Stepwise mutation of a nanobody against a DUF4262 domain-containing protein from Georgenia

The site considered here sets a mixed chemical problem. Helices on the target present greasy and aromatic side chains, among them Ile13, Trp16 and Phe17. Beside them runs a strand, Ala27 to Val31, whose backbone can hydrogen-bond to a partner. Acidic residues, including Asp6, Asp10, Asp12 and Glu32, lie around this surface. A binder must therefore cover hydrophobic area, satisfy backbone polar groups and avoid placing negative charge against negative charge. All structures and all verdicts on binding below were computed from modelled interfaces; none was measured.

Target sequence: MCWKCDGWSDEDIRKWFLDTIQAVGWAVCGVERGPNSPPFSYTVGLTRFHDHPELVMSGLDGPDAQPLLDELATHVREGHRYRAGDVITSFSSHRYQVLRVNNPRRLAMAQEIYGLRGARQVNGLQVVWSNHAGQWPWDPGWAEGRRTQELFGRPFPAAA

The binder was a nanobody of 121 residues, numbered sequentially. The model gave no reliable placement for it on the target. Each mutant was compared with the best design so far, the incumbent.

Starting binder sequence: QVQLQESGGGLVQPGGSLRLSCAASGRTSSILSMSWFRQAPGKEREFVAVANLRPDRTFYADSVQGRFTVSRDDAKNTVYLQMNSLKPEDTAVYYCAIFRVSSGHYLEIYWGQGTQVTVSA

Predicted starting complex, target first:
């Protein structure tokens, strides 16, 4: 989606993001499930206020992704730095693996609000979740009901 | 959650007209904008038109300016796209999209399933 199209330069949306980031420390943008696309959610604000890539989760509806992103963003605010290749032991039976987002233009709101004009892009990290069997979305036989977890980057070659 | 119901697509001759509708239901409070996008075969999805709530303004892609009109019925949470003077290059799947604030720091984006518009002799 092109946020910079003439029709989408909405000062109310921009003000909402800026006010929210000021009050909370970040905002979360949720792109809900579409006809042929799984949902994804990402933070807006970590780049400029915490010197950290934005965090992305895919394949979860907003109510499921929101608390996870908030917890990870809280850790970033407290000084933690996530990097591609990290494995995160979670608060549940799920494990998480961090991938670099290959095309950070997918994070359109983050690019619009905090991207450097003509200098560089806002970067992103995807937090990939394992299913209850401990499988990753690139594993053969991956299943988690009807959920599809879109990958925003290349998985690490540790499978085999 | 928000459910989107699109309708009004079809086959039409060049120079003809169609009116697309997209009705939103469910948790429709705090909608910021309602919009139309399209995707032709082998091309990336592109912006067509938007009806912003604040300010109450409409915007159009250059390729449709003067031919297409977006409008809203806020009582029905419905956005319309009136397409006049249709051309073969308008052939695409047309998608509606909604931007909505769902909580204090969450913005939600919903996409419709799309409706096919085909313009051919």

The first mutant, I109Y, replaced an isoleucine near the end of the binder's CDR3 with tyrosine. Recognition of the target was predicted to be poorer, and the starting design remained the incumbent. The mutation exchanged a compact aliphatic side chain for a larger aromatic one with a hydroxyl group. Neither version was placed reliably, so contacts could not explain the result.

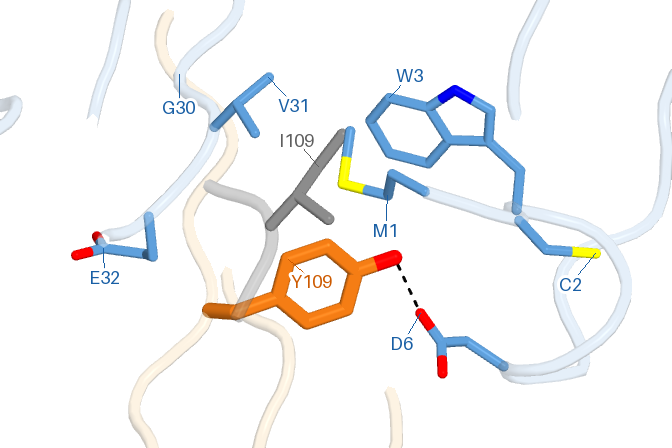
Close-up of I109Y, with the old side chain in gray, the new one in orange and target residues, including Gly30, Val31 and Glu32, in blue. Throughout, dashed lines are the polar contacts of just the one model drawn; the discussion ignores those that don't recur across predictions.

The L107K mutant put a lysine in place of a CDR3 leucine. It was predicted to bind more loosely than the incumbent, which was kept. A greasy side chain had become a long, positively charged one. A cost for burying that charge near hydrophobic residues is a possible reason, but no dependable contacts were available to test it.

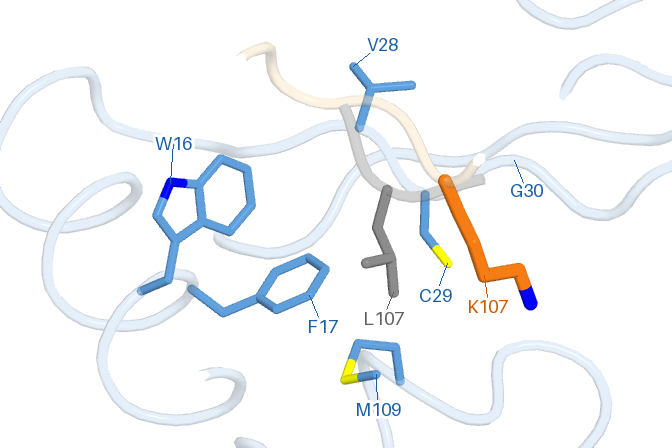
Close-up of L107K, with target residues Trp16, Phe17, Val28 and Gly30 among those drawn.

The F99L+Y106F mutant changed two CDR3 aromatics, shortening Phe99 to leucine and removing the hydroxyl of Tyr106. It was predicted to bind the target worse and was dropped. With both mutations made together and no reliable placement before or after, the loss could not be assigned to either.

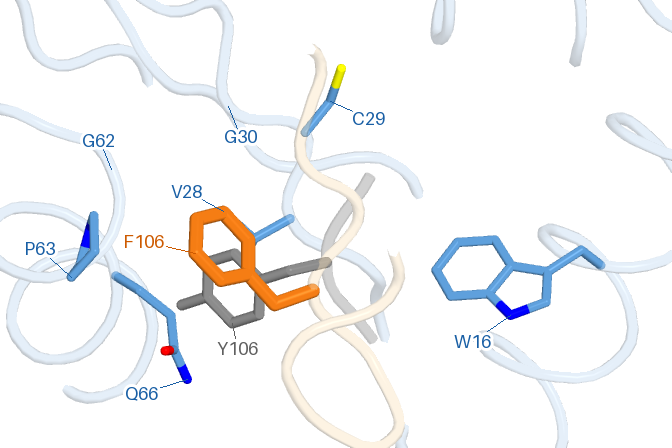
Close-up of Y106F from the F99L+Y106F mutant, with target residues Val28, Gly62, Pro63 and Gln66 among those drawn.

The Y106F+I109T mutant combined the same loss of a hydroxyl with a change from isoleucine to the smaller, more polar threonine. The model rated the pair as affinity-reducing, and the incumbent stood. Again there were no trustworthy contacts on either side of the comparison, and the two effects remained entangled.

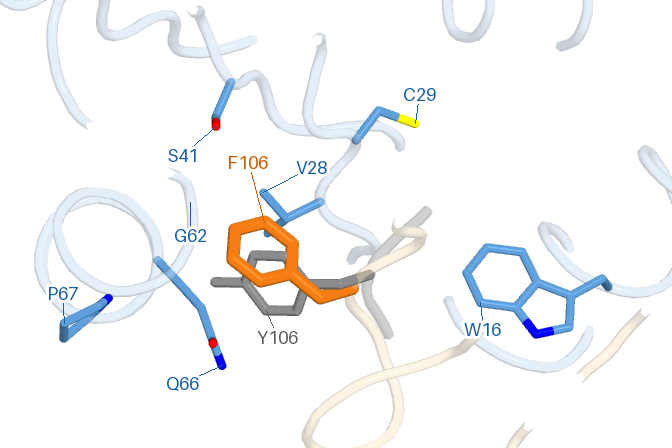
Close-up of Y106F from the Y106F+I109T mutant, with target residues Val28, Ser41, Gly62 and Gln66 among those drawn.

The S103Y mutant placed a bulky aromatic ring where CDR3 had a small, polar serine. The complex was predicted to be more loosely bound, so the mutation was not carried forward. The added bulk may have been hard to accommodate, but the model showed no settled contact for either residue.

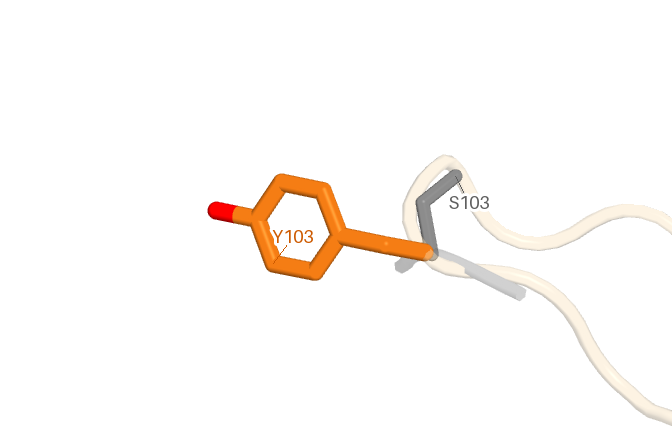
Close-up of S103Y, with the old binder laid onto the new pose and no target residue close enough to be drawn.

The G104N mutant gave the CDR3 glycine an asparagine side chain. The mutation was predicted to favor binding, and this mutant became the incumbent. The model now settled on a definite placement, in which Asn104 made only light contact with the target's Trp16, Thr20 and Val24. Those touches seem too slight to account for the gain; asparagine's lower backbone flexibility may have helped to order the loop.

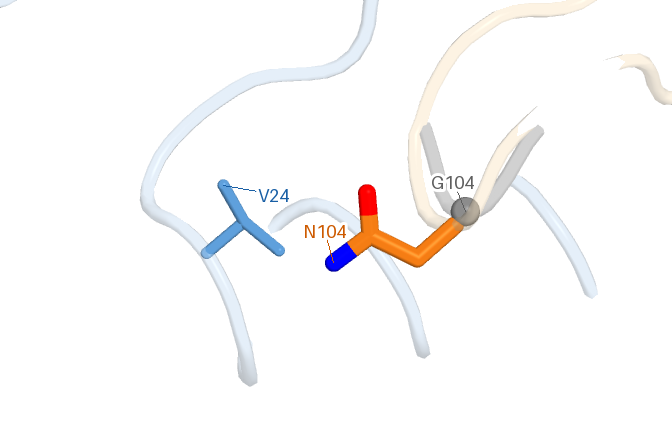
Close-up of G104N, with target residue Val24 drawn.

I109Y was then tried again, now on the G104N background. Recognition was predicted to be much poorer, and the incumbent was retained. There, Ile109 lay against Trp8, Cys29 and Val31 of the target, while its backbone hydrogen-bonded with Gly30 and Glu32. With tyrosine the reliable placement was lost, perhaps because the larger ring did not fit the space filled by isoleucine.

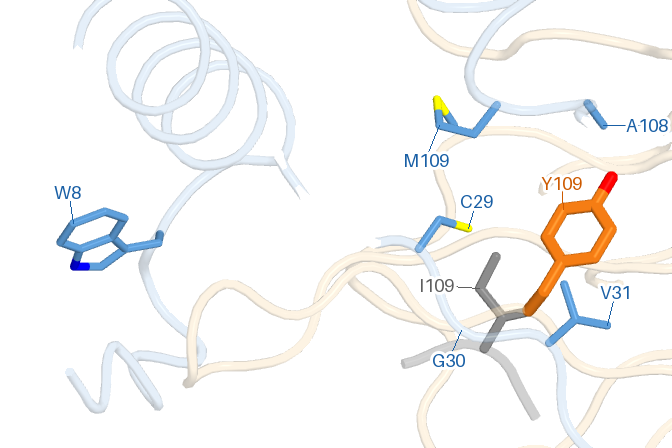
Close-up of I109Y on the G104N background, with target residues Trp8, Cys29, Gly30 and Val31 among those drawn.

The L32I+Y106W mutant altered CDR1 and CDR3 together. It was predicted to bind much more loosely than the incumbent and was rejected. Leu32 had rested on the target's Ile13. Tyr106 had covered Val28, Gly30, Gly62 and Gln66 and hydrogen-bonded to Ser41. No dependable contacts remained afterwards. The larger tryptophan may have been too big for its site, but the pair leaves the share of each mutation unknown.

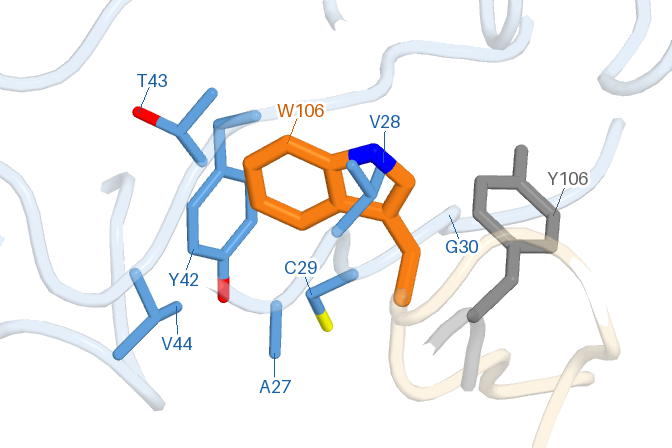
Close-up of Y106W from the L32I+Y106W mutant, laid onto the earlier design's pose, with target residues Val28, Cys29 and Gly30 among those drawn.

The F99L+Y110H mutant replaced two more CDR3 aromatics, one with leucine and the other with histidine. It was predicted to bind the target far worse, and the incumbent remained. Phe99 had been in contact with the target's Trp8 and Ile13, and Tyr110 with Glu32. Both sets of contacts disappeared along with the reliable placement. Loss of aromatic surface is a plausible cause, though not one that can be divided between the two.

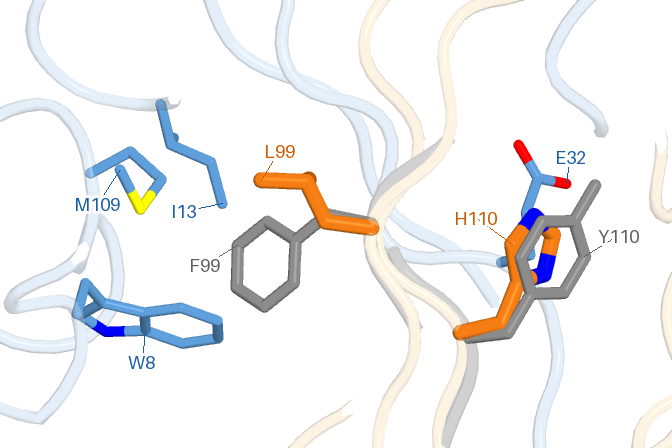
Close-up of F99L+Y110H, laid onto the earlier design's pose, with target residues Trp8, Ile13, Glu32 and Met109 drawn.

The R100Q+Y106L mutant removed a positive charge and turned a tyrosine into leucine, both in CDR3. It was rated as affinity-enhancing by the model and became the incumbent. Residue 100 had no steady target contact in either form. Leu106 still covered Val28, Gly62 and Gln66 and added Pro63, but gave up Gly30 and the hydrogen bond to Ser41. Nearby, the binder's His105 gained a hydrogen bond to Gln66, and Glu108 came to rest on Pro63, while Pro55 lost its contact with Asp12. Leucine may suit this largely nonpolar patch better, but the two mutations were not separated.

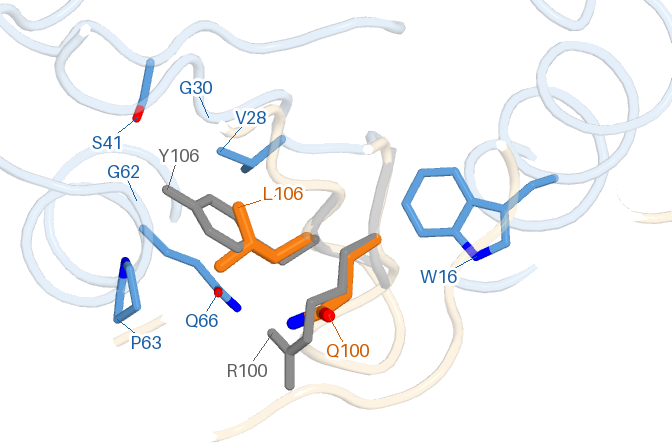
Close-up of R100Q+Y106L, with target residues Val28, Ser41, Gly62, Pro63 and Gln66 among those drawn.

The E108L mutant exchanged a CDR3 glutamate for leucine. The complex was predicted to be more tightly bound, and the mutant became the incumbent. Glu108 had sat near the target's Glu32, a pairing of like charges, and had also touched Pro63. Leu108 lay against Gly30 and Glu32 instead. Relief of charge repulsion is the likeliest reason. In the framework, Phe37 also reached Trp3 and Arg45 reached Met1, although Glu46 now lay close to the like-charged Asp6.

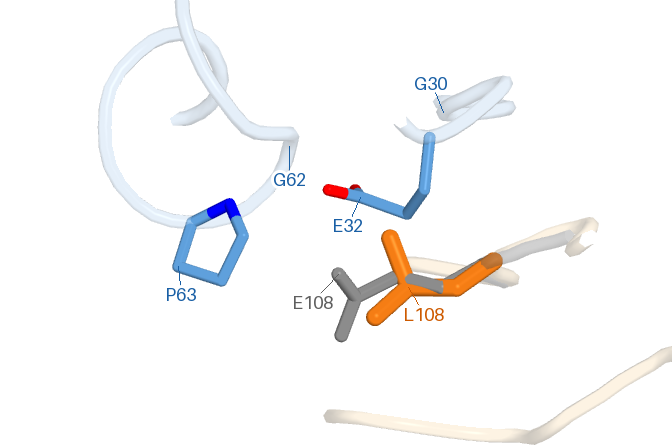
Close-up of E108L, with target residues Gly30, Glu32, Gly62 and Pro63 drawn.

The L32V+L107W mutant trimmed a CDR1 leucine and enlarged a CDR3 one. The pair was predicted to disfavor binding strongly, so the incumbent was kept. Trp107 held the backbone hydrogen bonds with Val28 and Gly30, stayed on Trp16 and Phe17, and added Trp8, Ile13 and Cys29. Val32 left Asp12 and Ile13 for Trp8. The whole pose shifted, costing the hydrogen bond from Ser33 to Asp10 and the framework contacts of Phe37 and Arg45. More local contact thus did not mean better predicted binding, and the blame cannot be divided.

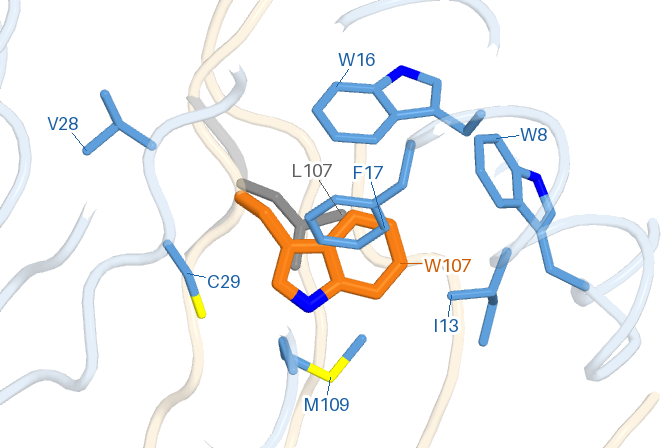
Close-up of L107W from the L32V+L107W mutant, with target residues Trp8, Ile13, Trp16 and Phe17 among those drawn.

The L106I mutant kept the number of carbons at position 106 but moved the side chain's branch closer to the backbone. Recognition was predicted to be much poorer, and leucine was retained. Ile106 still covered Val28 and Gln66, trading Pro63 for Gly62. Farther away, the Ser33 hydrogen bond to Asp10 and the contacts of Phe37 with Trp3 and Arg45 with Met1 were lost. The altered shape may have disturbed the fit, since hydrophobicity hardly changed.

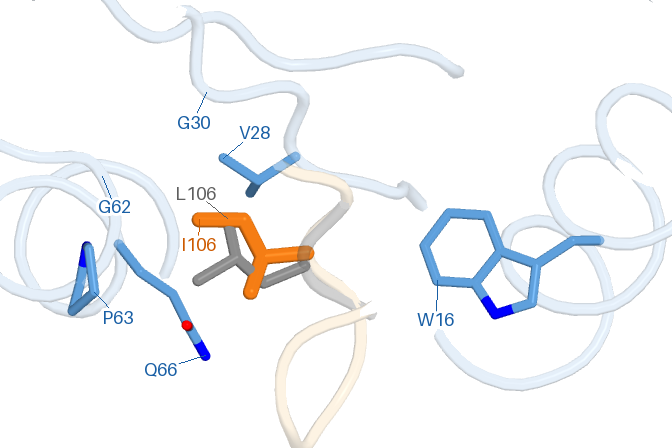
Close-up of L106I, with target residues Val28, Gly62, Pro63 and Gln66 among those drawn.

The L106M+L107P mutant introduced a more flexible side chain and, next to it, a proline. It was predicted to bind much more loosely than the incumbent and was discarded. Leu106 had covered Val28, Pro63 and Gln66; Leu107 had covered Trp16 and Phe17 while its backbone bonded with Val28 and Gly30. No reliable placement survived. Proline's restricted backbone could disrupt such pairing, but this mutant alone could not separate its effect from that of methionine.

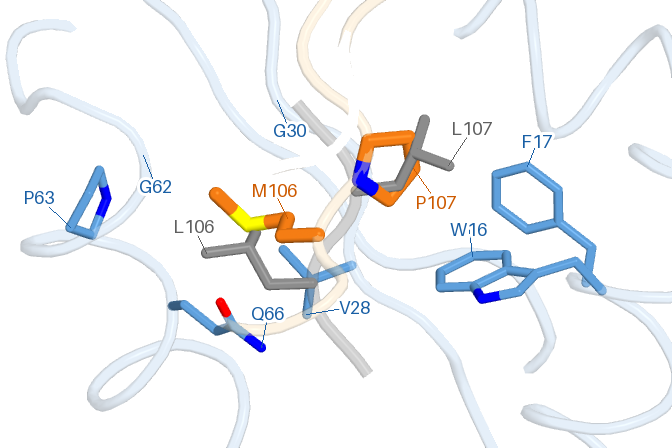
Close-up of L106M+L107P, with target residues Trp16, Phe17, Val28 and Gly30 among those drawn.

The Y110R mutant set a positive charge in CDR3 beside the target's Glu32. It was nevertheless predicted to bind the target far worse, and Tyr110 stayed. Arg110 still touched Glu32, so opposite charge did not compensate for the lost aromatic ring. The Ser33 hydrogen bond to Asp10 and the contact of Arg45 with Met1 also vanished, as did the unfavorable closeness of Glu46 to Asp6. These changes do not fully explain so large a drop.

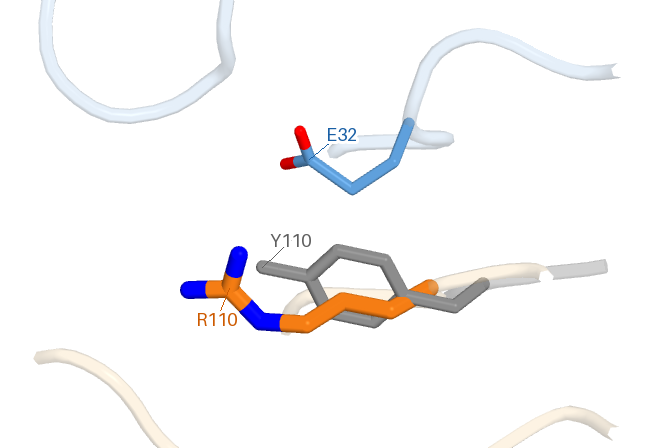
Close-up of Y110R, with target residue Glu32 drawn.

The L108W mutant enlarged the leucine at position 108 to tryptophan. The model rated it as strongly affinity-reducing, and the incumbent held. Leu108 had rested on Gly30 and Glu32, whereas Trp108 had no reliable placement. Tryptophan is also hydrophobic, so its size is the more likely difficulty.

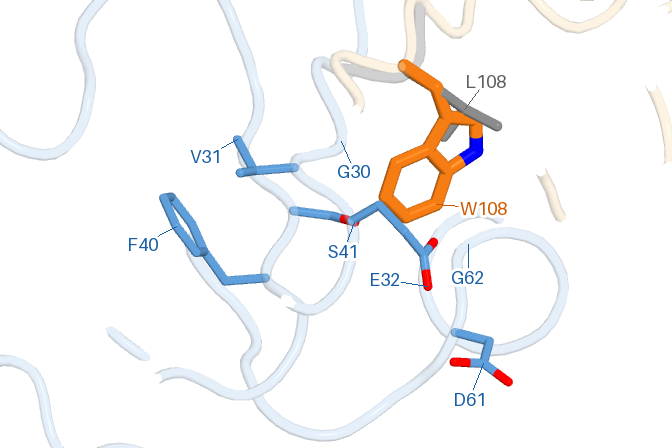
Close-up of L108W, with target residues Gly30, Val31, Glu32 and Ser41 among those drawn.

The L107P mutant tested the proline without the methionine. The complex was predicted to be far more loosely bound, and Leu107 was kept. Its contacts with Trp16 and Phe17, and its backbone hydrogen bonds with Val28 and Gly30, no longer appeared in a dependable pose. Proline alone was therefore enough for a large predicted loss, plausibly because it lacks the backbone hydrogen that other residues can use in such bonding.

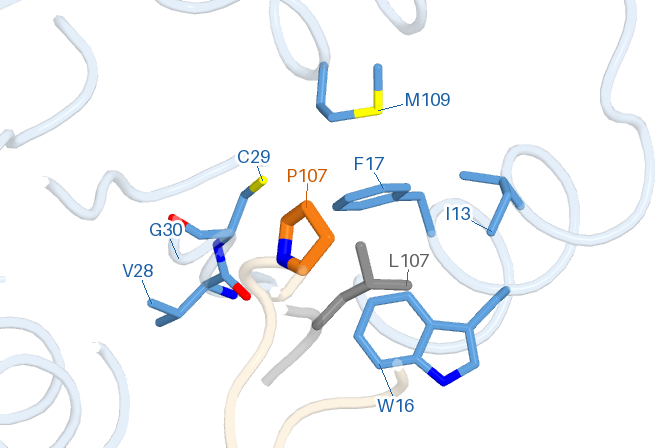
Close-up of L107P, laid onto the earlier design's pose, with target residues Trp16, Phe17, Val28 and Gly30 among those drawn.

The best design overall was the incumbent carrying G104N, R100Q+Y106L and E108L. It was predicted to bind far better than the starting design, with a confidently modelled interface.

Final binder sequence: QVQLQESGGGLVQPGGSLRLSCAASGRTSSILSMSWFRQAPGKEREFVAVANLRPDRTFYADSVQGRFTVSRDDAKNTVYLQMNSLKPEDTAVYYCAIFQVSSNHLLLIYWGQGTQVTVSA

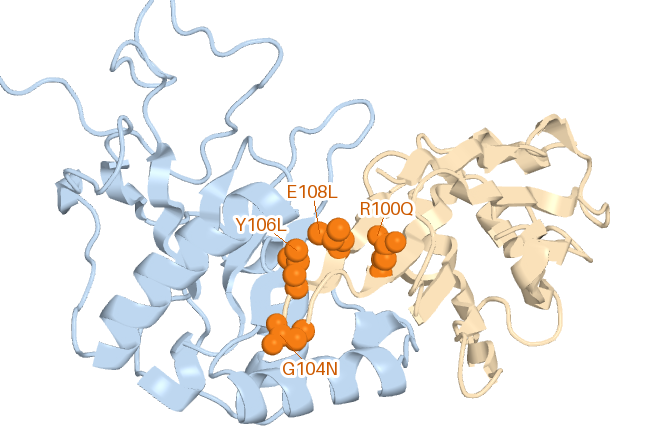
The whole final complex, with the target in pale blue, the binder in pale orange and the side chains that differ from the start as orange spheres.

For this target, the predictions favor a CDR3 that pairs its backbone with the strand while covering the neighboring helices. In the final model, His105, Leu107 and Ile109 supply the backbone hydrogen bonds, to Val28, Gly30 and Glu32. Position 107 calls for leucine over Trp16 and Phe17: lysine and proline each fared worse alone, and tryptophan did so alongside L32V. Position 109 favors isoleucine against Cys29 and Val31; tyrosine failed twice, and threonine fared worse only in a pair. At 106, leucine suits Val28, Pro63 and Gln66 better than isoleucine, though its advantage over tyrosine arrived together with R100Q. At 108, a medium-sized nonpolar residue is favored over glutamate or tryptophan beside Glu32.

The predictions also favor keeping Tyr110 near Glu32, since arginine was worse alone and histidine worse in a pair. Phe99, which covers Trp3, Ile13 and Met109, and Leu32, on Asp12 and Ile13, look worth keeping, but their replacements were tried only in combinations. Small polar Ser103, which hydrogen-bonds to Gln66 in the final model, was preferred to tyrosine in the starting design, and Asn104 to glycine. What to avoid is proline in the pairing segment, extra bulk at 108 or 109, and acidic side chains facing Glu32. Glu46, still close to Asp6, is an untested liability of the same kind.